# Editing a minibinder against a bacterial DUF4326 protein

The target is a bacterial DUF4326 domain-containing protein, or possibly one domain of it.

Target sequence: MIAIGTDSVLRAPRRIQLSRARGWRMPGGARKVDRTTRWGNPWRIWQDPIDRLWRLDYGPLDGGVLAFRTRNFAAEEAVRLYRLWVIGRGIDYTPLAGWNLACWCLLPELGYPDRCHAAVLLELANPT

Starting 63-residue minibinder: QKQYSLSAEDLDAIAMKFLEKNKKKKKDDSEDSEKKLAKDFLKIVKDYLKENGLPKDDKVIIQ

Predicted complex (target, then binder):
Amino acid sequence: MIAIGTDSVLRAPRRIQLSRARGWRMPGGARKVDRTTRWGNPWRIWQDPIDRLWRLDYGPLDGGVLAFRTRNFAAEEAVRLYRLWVIGRGIDYTPLAGWNLACWCLLPELGYPDRCHAAVLLELANPT
Amino acid sequence: QKQYSLSAEDLDAIAMKFLEKNKKKKKDDSEDSEKKLAKDFLKIVKDYLKENGLPKDDKVIIQ
């Protein structure tokens, strides 16, 4: 059971999309998990300007050997690799328990998977 | 520039090799450590291509 203030109803933590729009501010009860934090996804996807395929690399190097036909396929692989990485490296996600998690990734349409590493962190930090 | 197709099984094999190699290392947040990990990943991908009869310097397409 989690109680958050007198004016709140118990809610499962959710994913927030960061914005640079004028007037936007972080909702209460949210923490960033973008690449400025230790929880950022080191797996990068990028679109090759020549063949327009979506490349996937670890970290700062643009090796570009692995390519995907769509952004969604590349993002799915980046999230799958993130899950293995956070578990295998023992990245401490326990401080994130109970927090809404914010990242720049677009929010998914209702009923569709969230292709953001924040979804992995929500799951791992808030086991059922 | 040649393009080759890899299966989901190939991706799983690459991921497992990278994870196993990194499971034995201490955490390190330095920029040099991140570059080393990036080089390790790229080497594992290229070695996998070579082991499976594909040119390691070509780009591959995953379905």
């Amino acid at each position: 059971m989690i109680a958050i203030g007198t004016d709140s109803v118990l809610r499962a933590p959710r994913r927030i999309q960061l914005s640079r729009a004028r007037g936007w501010r972080m909702p209460g009860g949210a923490r960033k998990v973008d690449r400025t934090t230790r929880w950022g996804n080191p797996w990068r996807i990028w679109q090759d300007p020549i063949d327009r395929l979506w490349r996937l690399d670890y970290g700062p190097l643009d090796g570009g050997v692995l390519a995907f036909r769509t952004r969604n396929f590349a993002a799915e692989e980046a999230v799958r690799l993130y899950r293995l990485w956070v578990i295998g490296r023992g990245i401490d996600y326990t401080p994130l328990a109970g927090w809404n998690l914010a990242c720049w990734c677009l929010l998914p349409e209702l009923g569709y998977p969230d292709r953001c590493h924040a979804a992995v962190l929500l799951e791992l930090a808030n086991p059922t | 520039q040649k393009q080759y197709s890899l299966s989901a099984e190939d991706l799983d094999a690459i991921a497992m090799k990278f994870l196993e190699k990194n499971k034995k290392k201490k955490k390190d947040d330095s920029e040099d450590s991140e570059k080393k990990l990036a080089k390790d990943f790229l080497k594992i991908v290229k070695d996998y291509l070579k082991e499976n009869g594909l040119p390691k310097d070509d780009k591959v397409i995953i379905q």

The structures and binding effects described here, however plausible, are computed rather than measured.

The binder engages the target through two helices and a strand. In the first helix, F18 rests against target W43, Y58 and W85, and D12 forms a salt bridge with target R80. The second helix covers target Y58, L61, V65 and L66. On the strand, V60 and I62 make backbone hydrogen bonds to the target's V65–A67 segment. Each variant is compared with the reference, the best design so far, which is initially this one.

## I61A

What I61A does, in the prediction, is sharply reduce binding. The isoleucine on the binder's strand lies against target L53 and R69, whereas alanine only grazes target A67. The pose shifts, and binder E34 loses its hydrogen bond to target Y58. The missing bulk probably helps seat the strand, and I61 stays.

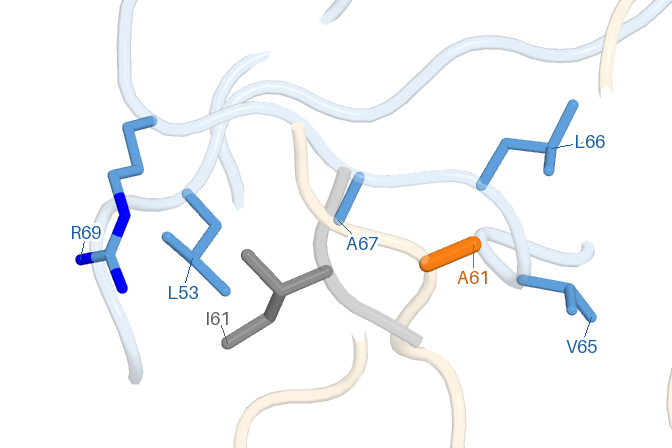
I61A near target L53, A67 and R69, with the old side chain gray, the new one orange and target residues blue. Only one of the repeated predictions is pictured each time, with dashes for its possible hydrogen bonds; the description keeps to bonds found in a majority of the models.

## K59I

With K59I, predicted binding goes up. Lysine on the strand puts a positive charge beside target R55, while isoleucine packs against that arginine. Relief of repulsion likely outweighs the lost contact between binder L42 and target V65. This variant becomes the reference.

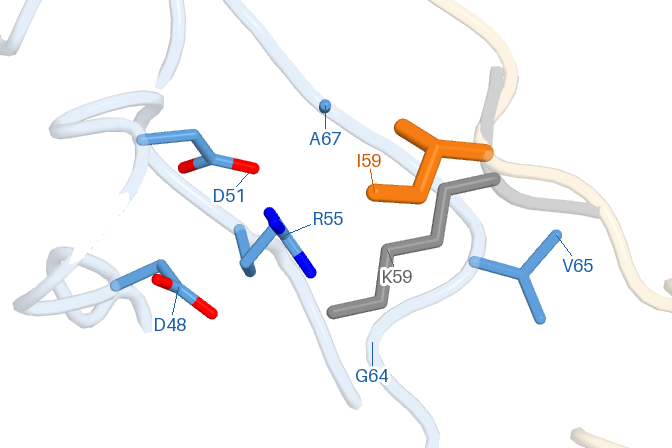
K59I with target D51, R55 and V65.

## L19K, K25F and K39F

Together, L19K, K25F and K39F amount to a large predicted loss. No reliable pose emerges. In the reference, L19 meets target L84 and W85, K25 brushes target R89, and K39 lies against target L61. A charge at the hydrophobic L19 site may be costly, but no edit is isolated, and none is kept.

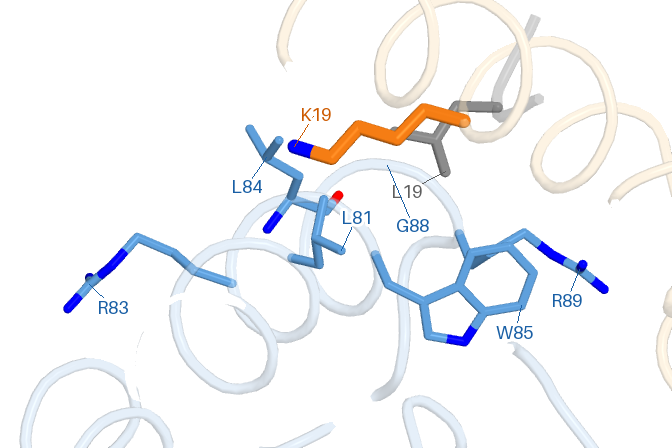
L19K laid onto the reference pose, near target L84 and W85.

## Q3Y, N22L and K27G

Q3Y, N22L and K27G register as a predicted improvement on the reference. Y3 trades glutamine's hydrogen bond to target R69 for one to target D51 and leans on target L53. Where N22 merely approaches target R89, leucine nestles against W85, G88 and R89, a surface with room for nonpolar contact.

G27 makes a backbone hydrogen bond to target R89, perhaps helped by glycine's flexibility. Binder K25 and K26 also engage, although L19 loses contact with target L84 and W85. The edits share the credit and all enter the reference.

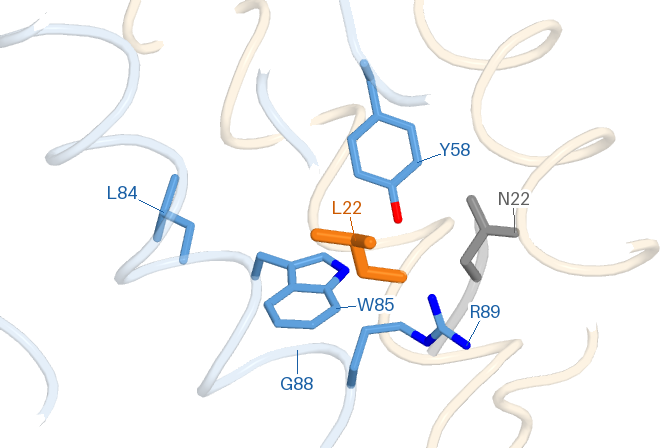
N22L with target L84, W85, G88 and R89.

## L11K

Predicted binding after L11K is about the same. Both side chains only skim target E77 and R80 from the first helix, and lysine forms no salt bridge with the glutamate. The reference keeps L11.

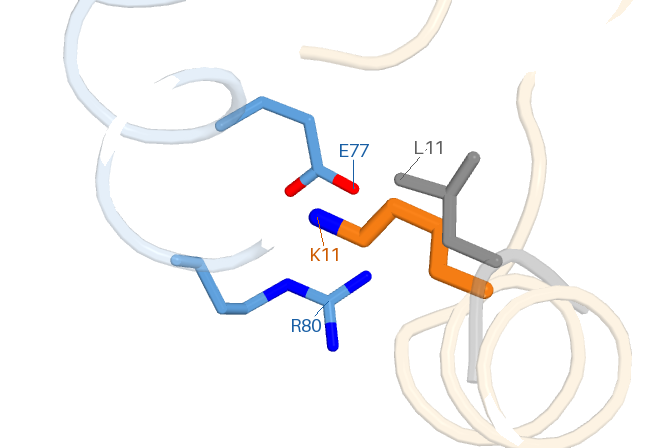
L11K beside target E77 and R80.

## Y3H, K23P and K25A

What Y3H, K23P and K25A do is leave modelled binding roughly as it was. H3 gives up tyrosine's contacts with target D51 and L53. P23 gains a backbone hydrogen bond to target R89, A25 retains one, and binder D29 adds a salt bridge to it. Gains and losses may cancel, and the reference stands.

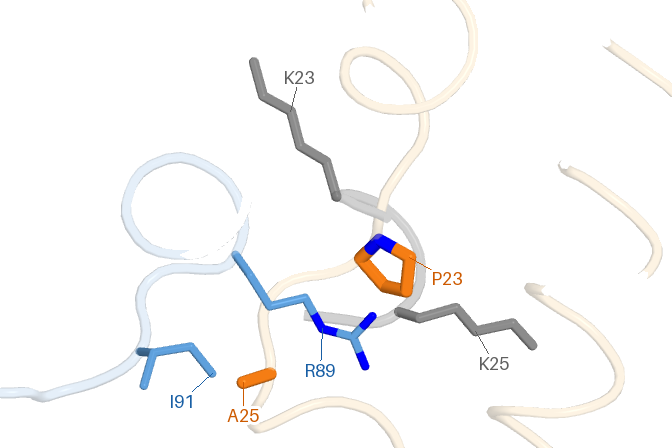
K25A and K23P near target R89 and I91, with the old binder laid onto the new pose.

## L37F

If L37F is made, predicted binding falls steeply. Leucine in the second helix touches target Y58 and R89, but phenylalanine keeps only Y58. Binder K25 and G27 also lose their backbone hydrogen bonds to target R89, suggesting that the larger ring disturbs the neighboring loop. L37 stays.

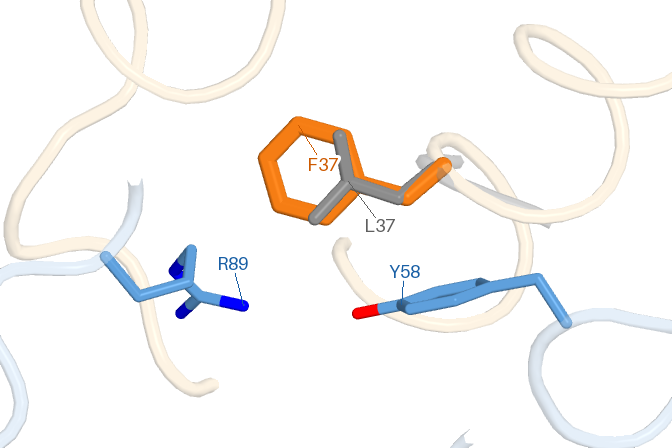
L37F with target Y58 and R89.

## Q1N

Q1N makes essentially no difference to predicted binding. The terminal glutamine scarcely reaches target D51, and the shorter asparagine has no lasting contact, so little seems to be at stake. The edit is not kept.

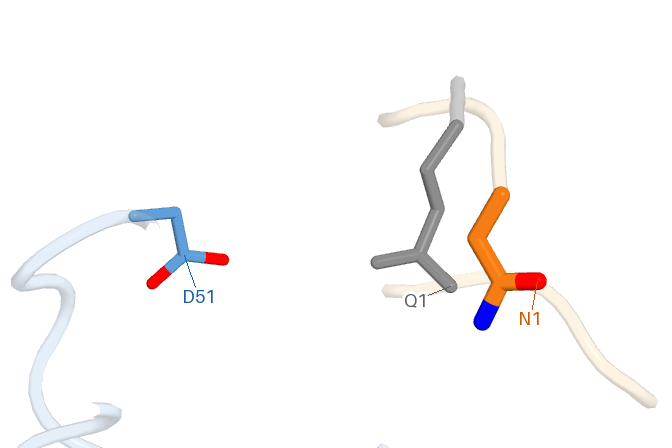
Q1N near target D51.

## D29I, A38H and V60L

Against the reference, D29I, A38H and V60L count as a computed improvement. In the loop, I29 replaces a glancing contact with packing against target R89 and I91. A38 touches target Y58 and L61, whereas the histidine ring meets W43, D57 and Y58. L60 preserves the strand's backbone hydrogen bonds and adds contact with target L66.

The pose shifts, bringing binder L19 and L22 against target L84. Fuller packing is a plausible explanation, though the edits cannot be separated. All three join the reference.

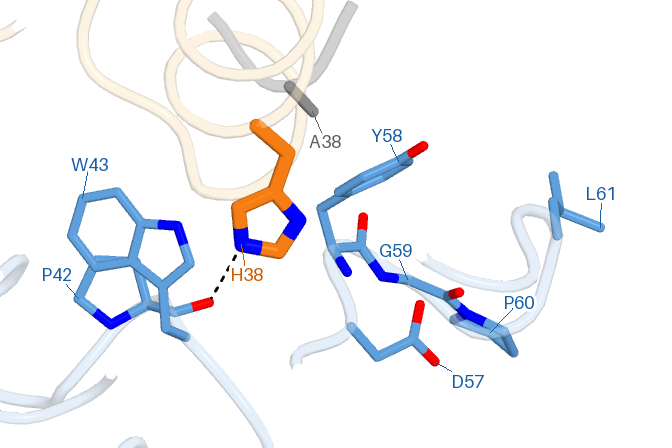
A38H with target W43, D57, Y58 and L61.

## L11M, L19R and I61D

Binding after L11M, L19R and I61D is predicted to be far weaker. The variant has no dependable pose. In the reference, L11 touches target E77, L19 touches target L84, and I61 touches target L53 and R69. Two of these hydrophobic residues become charged, a likely but unproven cause. The reference is unchanged.

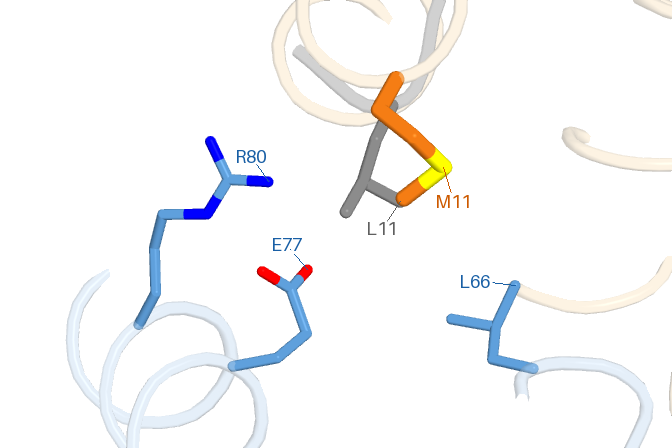
L11M laid onto the reference pose, near target L66, E77 and R80.

## K25H, K26H and E34M

The effect of K25H, K26H and E34M is to cut predicted binding heavily. Both loop histidines contact target R89, and H26 hydrogen-bonds to the backbone of target G88. M34 reaches target Y58 and W85 but, being uncharged, forfeits glutamate's salt bridges to target R35 and R44. That loss may matter, though the loop edits could also be responsible. None is carried forward.

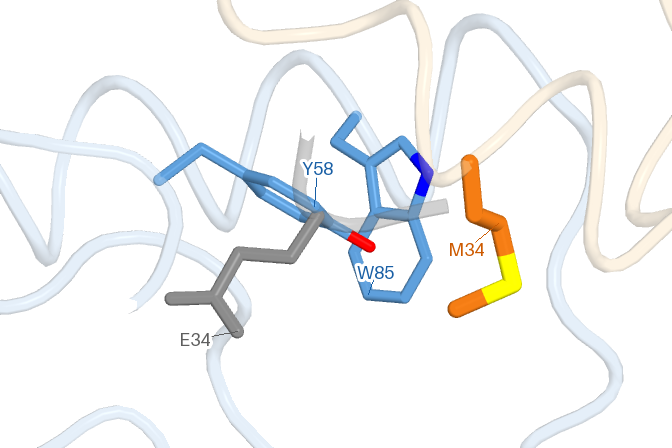
E34M near target Y58 and W85, with the old binder laid onto the new pose.

## D32E, L37A and I62D

With D32E, L37A and I62D, expected binding goes down. D32 hydrogen-bonds to target W85 and pairs with target R89, while the longer glutamate holds neither. A37 keeps contact with target W85 but loses P42. D62 gains a salt bridge to target R69 but drops the backbone bond to A67 and the contact with F68. The pose shifts, and the new charge pair apparently cannot offset the losses. The reference stands.

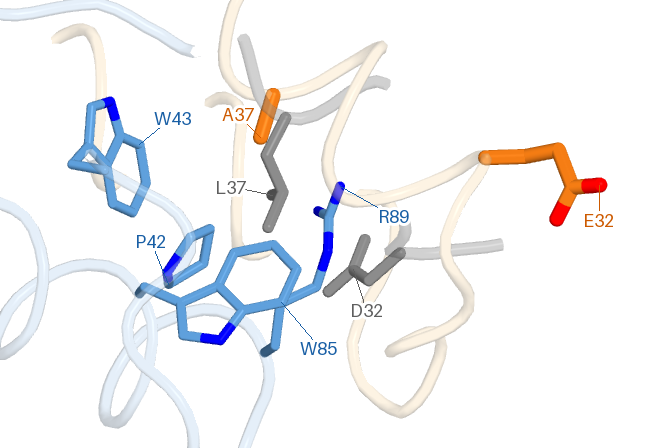
L37A and D32E with target P42, W85 and R89.

## L37S, I59W and I62Y

L37S, I59W and I62Y are, by prediction, a loss for binding. The small S37 no longer reaches target P42. W59 leaves target R55 and only brushes V65. Y62 meets target F68 and F73 but lacks the backbone bond to A67. The aromatic rings may fit the strand poorly, although the serine could also explain the result. None is adopted.

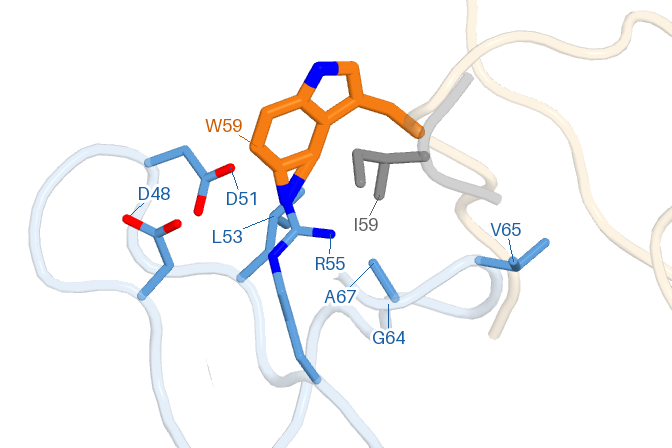
I59W with target L53, R55 and V65.

## K26M

K26M registers as a large predicted regression from the reference. Methionine settles against target R89, which lysine hardly reaches. Elsewhere, binder Y3 loses its packing against target D51, and I59 loses target R55. The local contacts do not explain so large a drop. K26 stays.

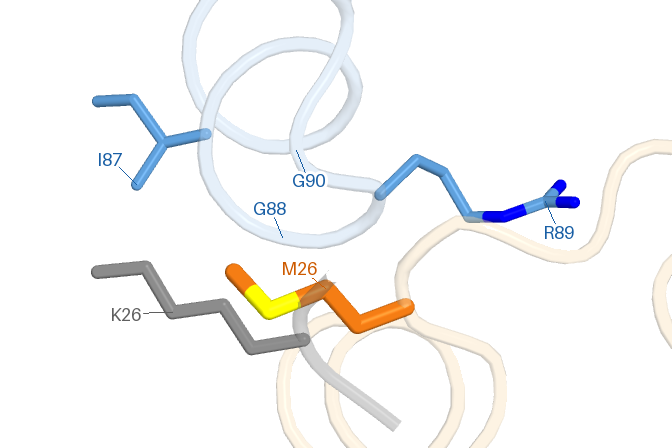
K26M beside target G88, R89 and G90.

## F18L, L22N and K46I

Modelled binding after F18L, L22N and K46I is much weaker. No convincing pose is found. In the reference, F18 sits against target W43 and L81, and L22 spans target L84, W85, G88 and R89, while K46 is at the fringe of target V65. Shrinking one hydrophobic residue and making the other polar probably undermines the first helix's grip, but neither edit is tested alone. The reference holds.

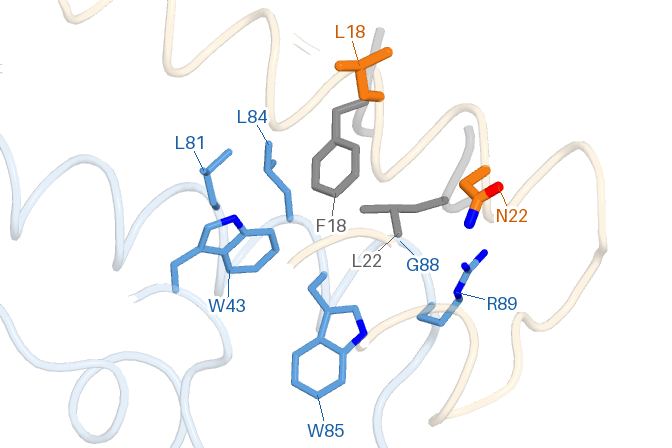
L22N and F18L laid onto the reference pose, near target W43, L81, L84 and W85.

## I61L

What I61L does is leave predicted binding about level. Leucine keeps isoleucine's contacts with target L53 and R69 and adds A67. Taken with I61A, this suggests that hydrophobic bulk matters here more than branching. The reference keeps I61.

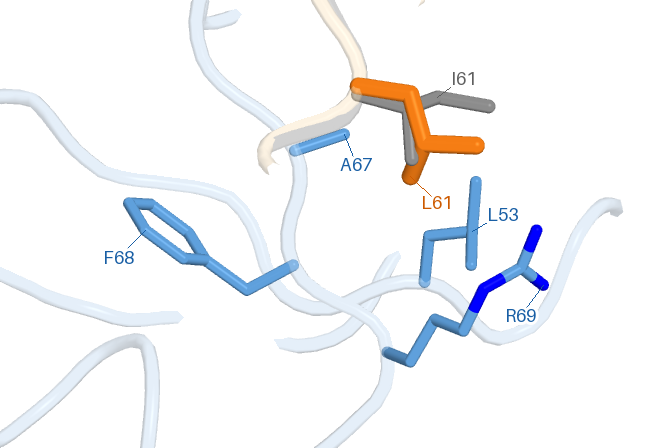
I61L with target L53, A67 and R69.

## The final design

The best design carries Q3Y, N22L, K27G, D29I, A38H, K59I and V60L. Its predicted binding is far better than that of the start, and its interface is modelled with confidence.

Final sequence: QKYYSLSAEDLDAIAMKFLEKLKKKKGDISEDSEKKLHKDFLKIVKDYLKENGLPKDDILIIQ

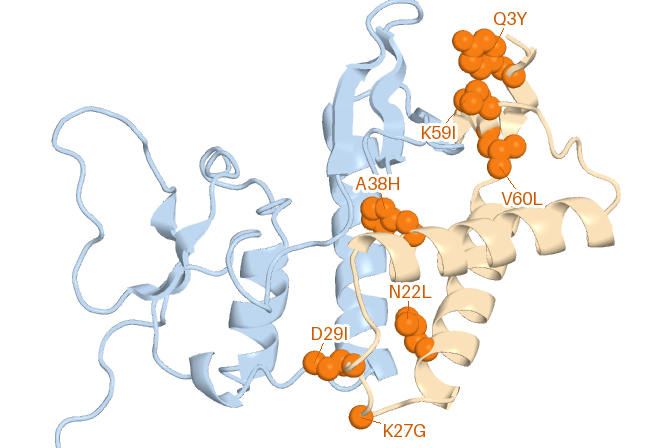
The final complex, with the target pale blue, the binder pale orange and side chains that differ from the start as orange spheres.

## What this target wants

The predictions favor a binder strand that pairs with the backbone of target V65 and A67 through positions 60 and 62. Along it, they favor isoleucine over lysine at 59, beside target R55, and isoleucine or leucine at 61, against target L53 and R69.

In the helices, the favored design sets hydrophobic F18, L19, L22, L37 and F41 against the target surface that includes W43, L81, L84 and W85, with H38 beside target Y58. Binder Y3 reaches target D51 and L53, and the loop's G27 and I29 accompany predicted gains near target R89. Acidic D12, D32 and E34 pair with target R80, R89 and R35/R44, respectively. Most of these preferences rest on grouped edits or modelled contacts alone.

The clearest things to avoid, by prediction, are alanine at 61, phenylalanine at 37 and methionine at 26. Less certainly, the predictions disfavor charges at 19 and 61, smaller residues at 18 and 37, asparagine at 22, and edits that break the strand pairing or the salt bridges.